# Nanobody variants against pig dynein axonemal light chain 4

Target, dynein axonemal light chain 4 from Sus scrofa: MGETEGKKDEADYKRLQTFPLVRHSDMPEEMRVETMELCVTACEKFSNNNESAAKMIKETMDKKFGSSWHVVIGEGFGFEITHEVKNLLYLYFGGTLAVCVWKCS

Starting nanobody (VHH): EVQLVESGGGLVQPGRSLTLSCAASGFTVRFYIMGWYRQAPGKQRELVAAINLGQTADADSVKGRFTISRDNAKNSIYLQMNSLRPEDTALYYCARFETEDAEVVRPYWGQGTQVTVSS

Predicted starting complex, target first:
Amino acid sequence: MGETEGKKDEADYKRLQTFPLVRHSDMPEEMRVETMELCVTACEKFSNNNESAAKMIKETMDKKFGSSWHVVIGEGFGFEITHEVKNLLYLYFGGTLAVCVWKCS
Amino acid sequence: EVQLVESGGGLVQPGRSLTLSCAASGFTVRFYIMGWYRQAPGKQRELVAAINLGQTADADSVKGRFTISRDNAKNSIYLQMNSLRPEDTALYYCARFETEDAEVVRPYWGQGTQVTVSS
């Protein structure tokens, strides 16, 4: 009930695509949102320097959740990694920027 | 169990203001994209406003007049509606959006609260 209503639900959802959107995560909900907020803050603070943003994210995650965290940020990349269970967040931010954050000691 | 309970609707004169509330239970609003839809008689449901983390998006038809907000302590979202017009008359729904593979998919709806703007 309340399925696709009327015509341009897709246009409505397109306006939302610039929000930070999770592509994949196995984090518990509170951890996921805290990590997303950190990612948004770092990328906004260092909008022209993905290396600085990634460093801020990694250092904060290491302090808050224990080492060792790893971060990649960019557009149009592929990757394959191993991560500790419940310690992965992969999101898109600003419509095009991909951020992947994971723990692997 | 997920529940969304809208309140604050009513009859109001053009040019006045009204604040809608949506109390959520069974989940934490901070963890989701939340929004407001409305459906006028004989029209399709349309997105009015949405909020995610600290970011908001508004429909052009209400831009500058309506403001969505969130209170995490009360697990609630609000819609402040200013400069109301007769064409804002509609049933207003609170919505929680789901995401899959970085795409927004169909929301869960509340039952709605009626706003009627009339002289």

The site combined a hydrophobic patch around target Tyr13, Leu16, Phe19 and Pro20, a strand at Leu21–Arg23, and an acidic helix bearing Glu29, Glu30, Glu37 and Glu44. Numbering is sequential along each chain, not by an antibody scheme. All structures and binding outcomes were computed, and none were measured.

## 1. Leu53→Trp/Ala59→Tyr

In CDR2, Leu53 rested against target Pro20, Met36 and Glu37, while Ala59 grazed Arg15. My guess from the prediction was that the pair left binding essentially unchanged, so the starting design remained the parent sequence.

Trp53 added target Val33, and Tyr59 hydrogen-bonded to the Arg15 backbone. Binder Arg30 and Leu47 lost some contacts, which may have offset these gains.

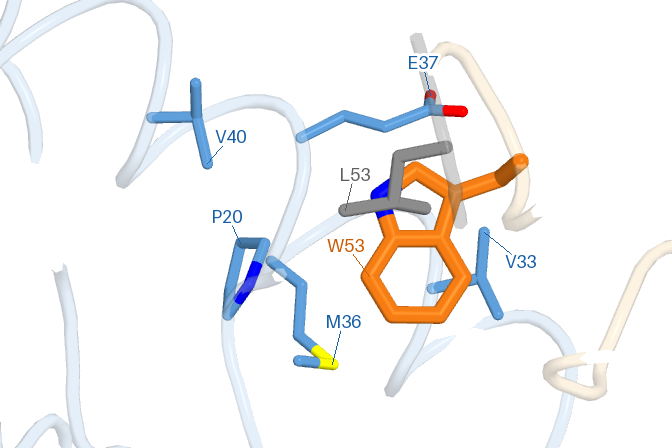
Leu53→Trp, with the old side chain gray, the new one orange, and target residues including Pro20, Val33 and Met36 blue. Each close-up shows one of several predicted models, with close polar atoms joined by dashes; the text follows the consensus of the predictions, so the two can differ.

## 2. Asn52→His/Ala102→Gly/Pro107→Ile

CDR2 Asn52 touched target Phe19 and hydrogen-bonded to the Pro20 backbone. In CDR3, Ala102 paired backbones with target Val22, and Pro107 lay against Tyr13. In the modelled complex, this variant was about affinity-neutral and was not kept.

The pose shifted: His52 lacked the Pro20 hydrogen bond, and the Gly102 and Ile107 backbones bonded to target Tyr13 and Thr4, respectively. Contacts seemed to be exchanged without net benefit.

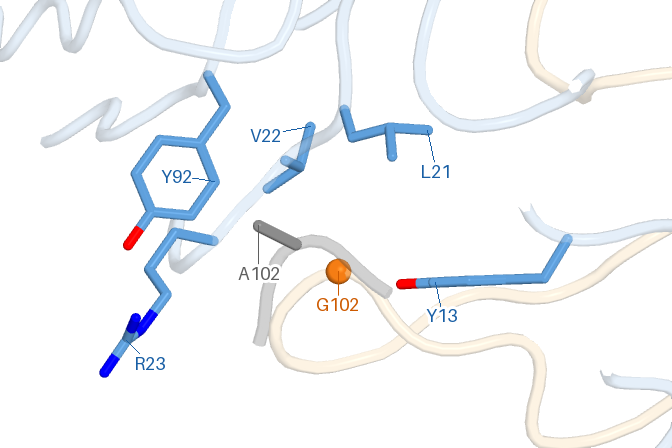
Ala102→Gly with target Tyr13, Val22, Arg23 and Tyr92.

## 3. Phe31→Tyr/Arg106→Ser/Pro107→Ala

CDR1 Phe31 sat against target Glu29, Glu30 and Val33. In CDR3, Pro107 contacted target Tyr13, which Arg106 only brushed. Taken together, the mutations were predicted to favor binding, and this variant became the parent sequence.

Tyr31 kept the ring contacts and added a hydrogen bond to target Glu30. The Ala107 backbone bonded to target Thr4 and Tyr13, perhaps helped by the amide hydrogen and flexibility that proline lacks. No single mutation could be credited.

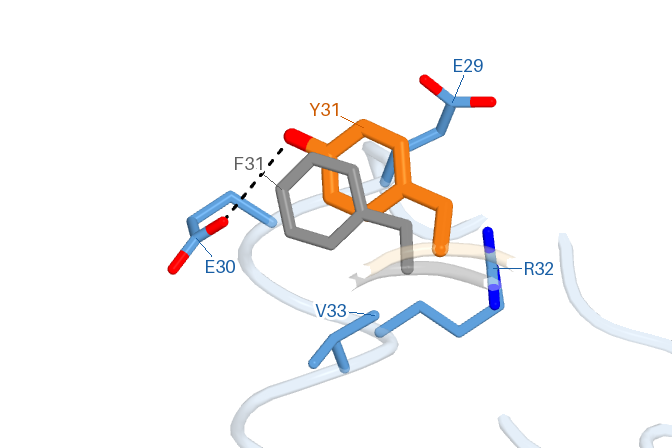
Phe31→Tyr beside target Glu29, Glu30 and Val33.

## 4. Ala50→Met/Ile51→Leu/Leu53→Arg

In CDR2, Ala50 touched target Phe19, Ile51 skimmed it, and Leu53 met Pro20, Met36 and Glu37. The binder with these mutations was predicted to fall far short of the parent sequence and was dropped.

No reliable pose emerged, so contacts could not explain the loss. Crowding by Met50 or a charge on a largely nonpolar patch were possible causes.

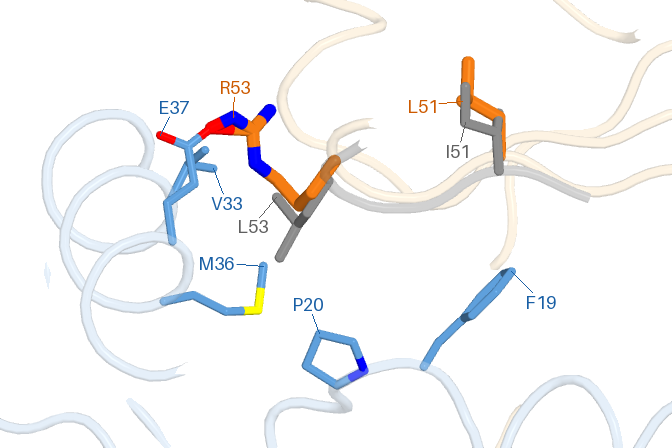
Leu53→Arg and Ile51→Leu with target Phe19, Pro20, Met36 and Glu37.

## 5. Ile33→Phe/Ala50→Gln/Tyr108→Asn

CDR1 Ile33 and CDR2 Ala50 both contacted target Phe19, while CDR3 Tyr108 hardly reached Gly2. I read the prediction as weaker binding and retained the parent sequence.

Phe33 met target Arg15, Phe19 and Leu21, and Gln50 bonded to the Lys14 and Leu16 backbones. However, the pose moved, and binder Arg30 and Tyr31 lost their polar links to target Glu30. Extra bulk around Phe19 may have displaced the binder.

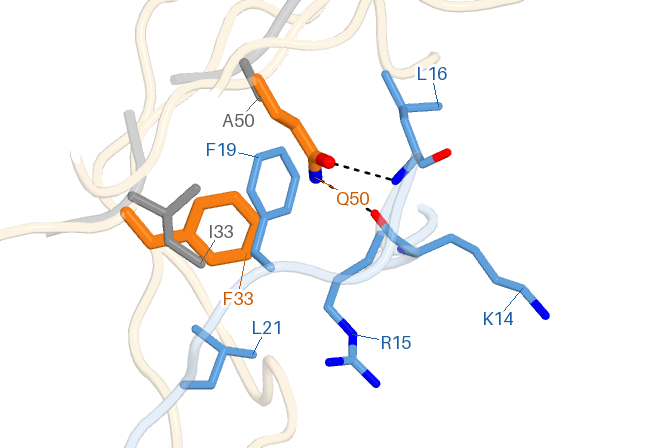
Ala50→Gln and Ile33→Phe near target Lys14, Leu16, Phe19 and Leu21.

## 6. Gly54→Arg/Gln55→Leu

In CDR2, Gly54 had no persistent partner, while Gln55 touched target Phe19 and Pro20 and hydrogen-bonded to Glu44. For the modelled complex, this variant was affinity-enhancing and became the parent sequence.

Arg54 formed a salt bridge with target Glu37 and a hydrogen bond to Thr41. Leu55 covered target Phe19, Pro20 and Val40. A cation by the acidic helix and a hydrocarbon on the nonpolar patch both plausibly fitted, though their effects were not separated.

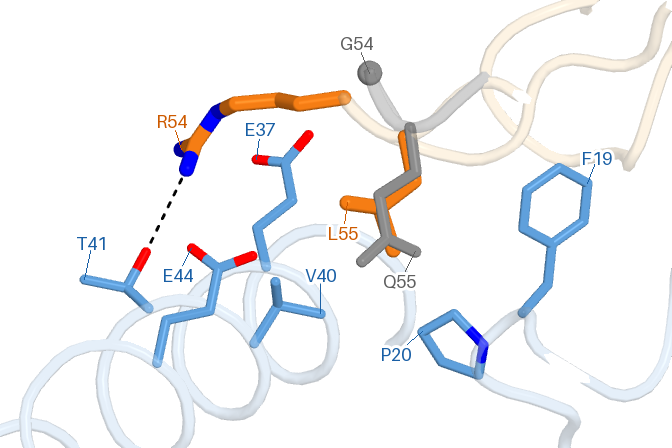
Gln55→Leu and Gly54→Arg with target Phe19, Pro20, Glu37 and Thr41.

## 7. Arg54→Thr/Ala107→Ile

Arg54 engaged target Glu37 and Thr41, while Ala107 now only grazed Tyr13 and the target's N-terminus. As a pair, the mutations appeared binding-neutral in the prediction and were not adopted.

Both new residues made marginal contacts, but binder Tyr108 and Trp109 gained hydrogen bonds to the target's N-terminal backbone. Either these compensated, or the Arg54 salt bridge contributed little.

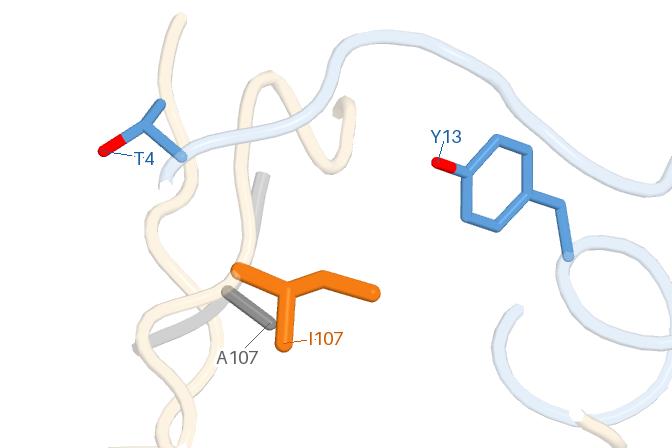
Ala107→Ile with target Thr4 and Tyr13.

## 8. Tyr32→Asn/Ala57→Lys

CDR1 Tyr32 brushed target Glu29, and CDR2 Ala57 touched Phe19. The binder with both mutations was predicted to slightly outbind the parent sequence, and replaced it.

Asn32 made no lasting contact. Lys57 lay along target Leu16, Thr18 and Phe19 and hydrogen-bonded to Thr18. Its long hydrocarbon stem and polar tip may have suited this edge of the patch, although it was not tested alone.

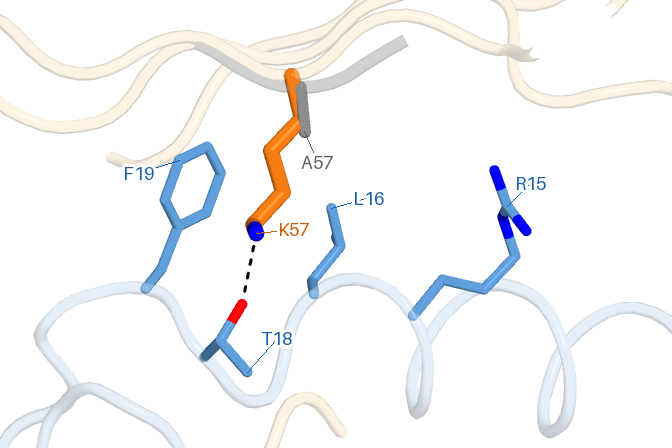
Ala57→Lys beside target Leu16, Thr18 and Phe19.

## 9. Asn52→His/Arg54→Thr/Ala102→Gly

Asn52 bonded to the target Pro20 backbone, and Arg54 now engaged Thr41 and Glu44. Ala102 paired with target Val22 and touched Leu21, Arg23 and Tyr92. My estimate from the model was that binding barely changed, so the parent sequence stayed.

Thr54 lost the polar contacts and Gly102 the packing. The hydrogen bonds to the target Pro20 and Val22 backbones survived, and the binder gained N-terminal contacts, but why these changes balanced was unclear.

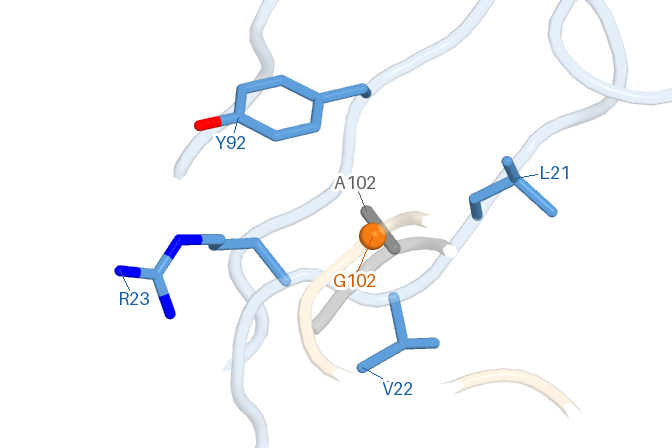
Ala102→Gly against target Leu21, Val22, Arg23 and Tyr92.

## 10. Asn52→His/Asp101→Asn

Asn52 contacted target Phe19 and Pro20, while CDR3 Asp101 skimmed Val22 and Arg23. In the computed complex, this variant was roughly affinity-neutral and was set aside.

His52 retained the Pro20 hydrogen bond, and Asn101 gained one to target Arg23. Binder Arg30 lost its salt bridge to target Glu37, possibly cancelling that gain.

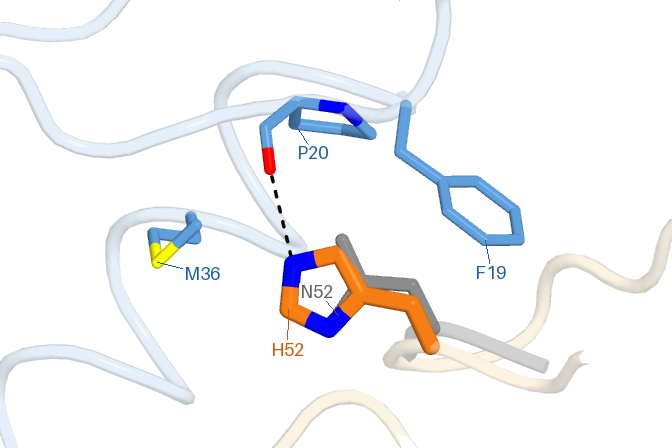
Asn52→His near target Phe19, Pro20 and Met36.

## 11. Ala50→Leu/Ala102→Val

Ala50 faced target Phe19, and Ala102 sat along the target strand, with another backbone hydrogen bond to Gln17. Together, the mutations were predicted to strongly disfavor binding and were discarded.

Leu50 added target Leu16, while Val102 kept the strand contacts but lost Gln17. The salt bridge from binder Arg45 to target Asp9 also disappeared. A third loss involving a larger residue 50 suggested limited room there, though Val102 could have contributed.

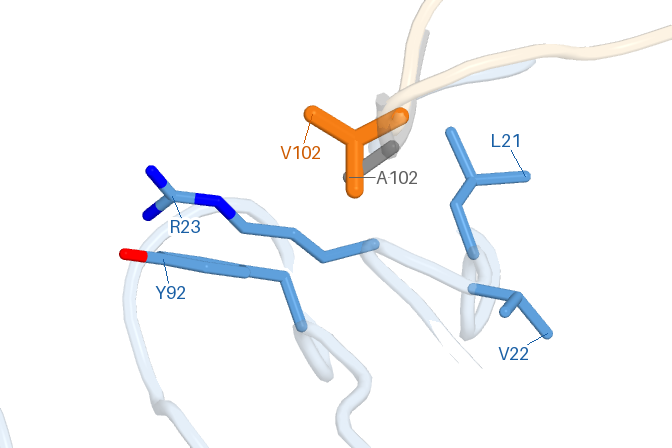
Ala102→Val with target Leu21, Val22, Arg23 and Tyr92.

## 12. Asn52→Leu/Arg54→Gly/Ala107→Pro

Asn52 hydrogen-bonded to target Pro20, Arg54 engaged Thr41 and Glu44, and the Ala107 backbone bonded to Tyr13. The binder with these mutations was predicted to greatly underperform the parent sequence, which was retained.

All those polar links vanished, as did the salt bridges of binder Arg30, although Leu52 and Pro107 still made nonpolar contacts. Packing apparently could not make up the difference.

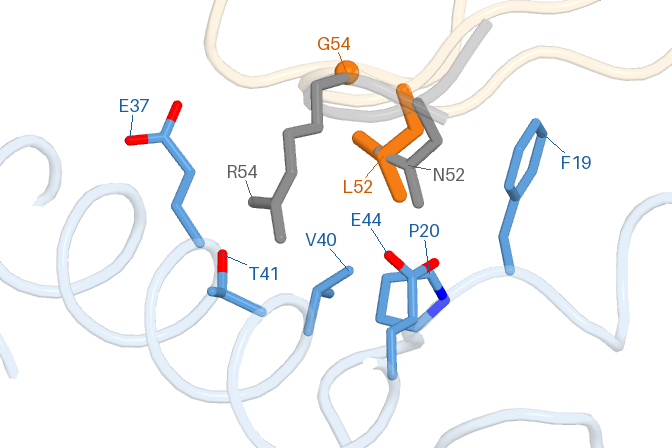
Asn52→Leu and Arg54→Gly with target Phe19, Pro20, Thr41 and Glu44.

## 13. Lys57→Ala/Ala107→Pro

Lys57 spanned target Leu16, Thr18 and Phe19, and Ala107 bonded to Tyr13. I judged from the prediction that restoring these starting residues weakened binding, and the variant was not kept.

Ala57 reached only target Phe19, and Pro107 touched Tyr13 without a hydrogen bond. Either loss could have mattered.

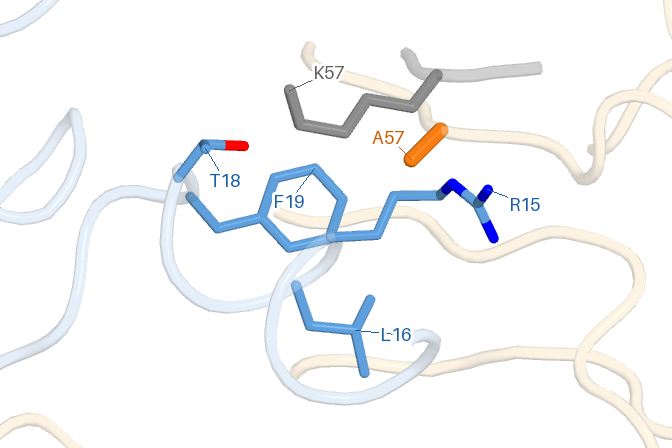
Lys57→Ala beside target Leu16, Thr18 and Phe19.

## 14. Arg54→Gly/Ala107→Pro

Arg54 linked to target Thr41 and Glu44, and Ala107 to Tyr13. For the modelled complex, this variant was strongly affinity-reducing, leaving the parent sequence in place.

Gly54 had no stable contact, and Pro107 again lacked the hydrogen bond. A large loss therefore did not require the Leu52 of variant 12. Since threonine had been tolerated at position 54, glycine's flexibility may have mattered more than the missing charge.

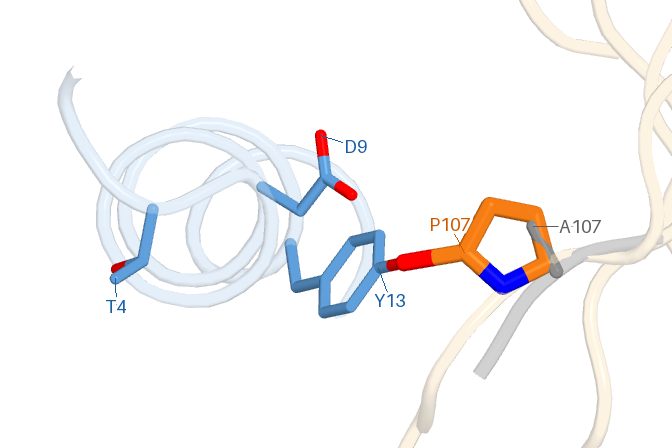
Ala107→Pro with target Thr4, Asp9 and Tyr13.

## Final design

Variant 8 was the overall best, with a confidently modelled interface and far better predicted binding than the start. It carried Phe31→Tyr/Tyr32→Asn/Gly54→Arg/Gln55→Leu/Ala57→Lys/Arg106→Ser/Pro107→Ala.

Final sequence: EVQLVESGGGLVQPGRSLTLSCAASGFTVRYNIMGWYRQAPGKQRELVAAINLRLTKDADSVKGRFTISRDNAKNSIYLQMNSLRPEDTALYYCARFETEDAEVVSAYWGQGTQVTVSS

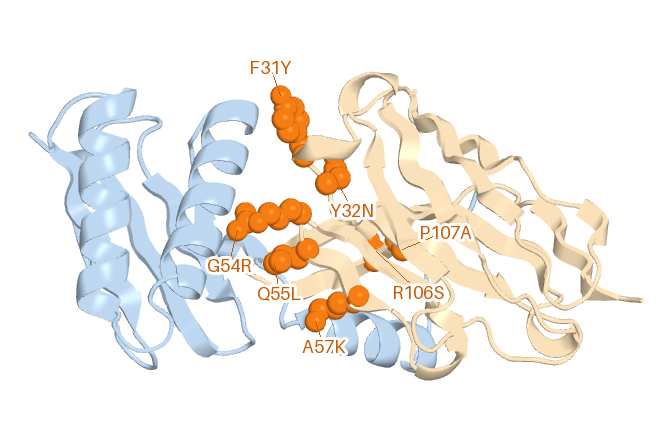
The final complex, with the target pale blue, the binder pale orange, and side chains that differ from the start as orange spheres.

## What the predictions favored

The predictions favored surrounding target Phe19 and Pro20 with nonpolar binder residues Ile33, Leu53 and Leu55, a small Ala50, and a long Lys57. Position 52 accepted asparagine or histidine, both hydrogen-bond donors. The target's acidic helix suited cations and donors: binder Arg30, Tyr31 and Arg54, with threonine tolerated at 54. In CDR3, Phe97 and Val104 covered target Tyr13 and Leu16, a small residue 102 paired with the target strand, and Ala107 offered a backbone hydrogen bond.

The predictions argued against enlarging binder position 50, and against restoring Pro107, especially alongside Gly54. Because every variant combined mutations, these preferences remained inferences. New local contacts were not enough by themselves, and often came with losses elsewhere in the interface.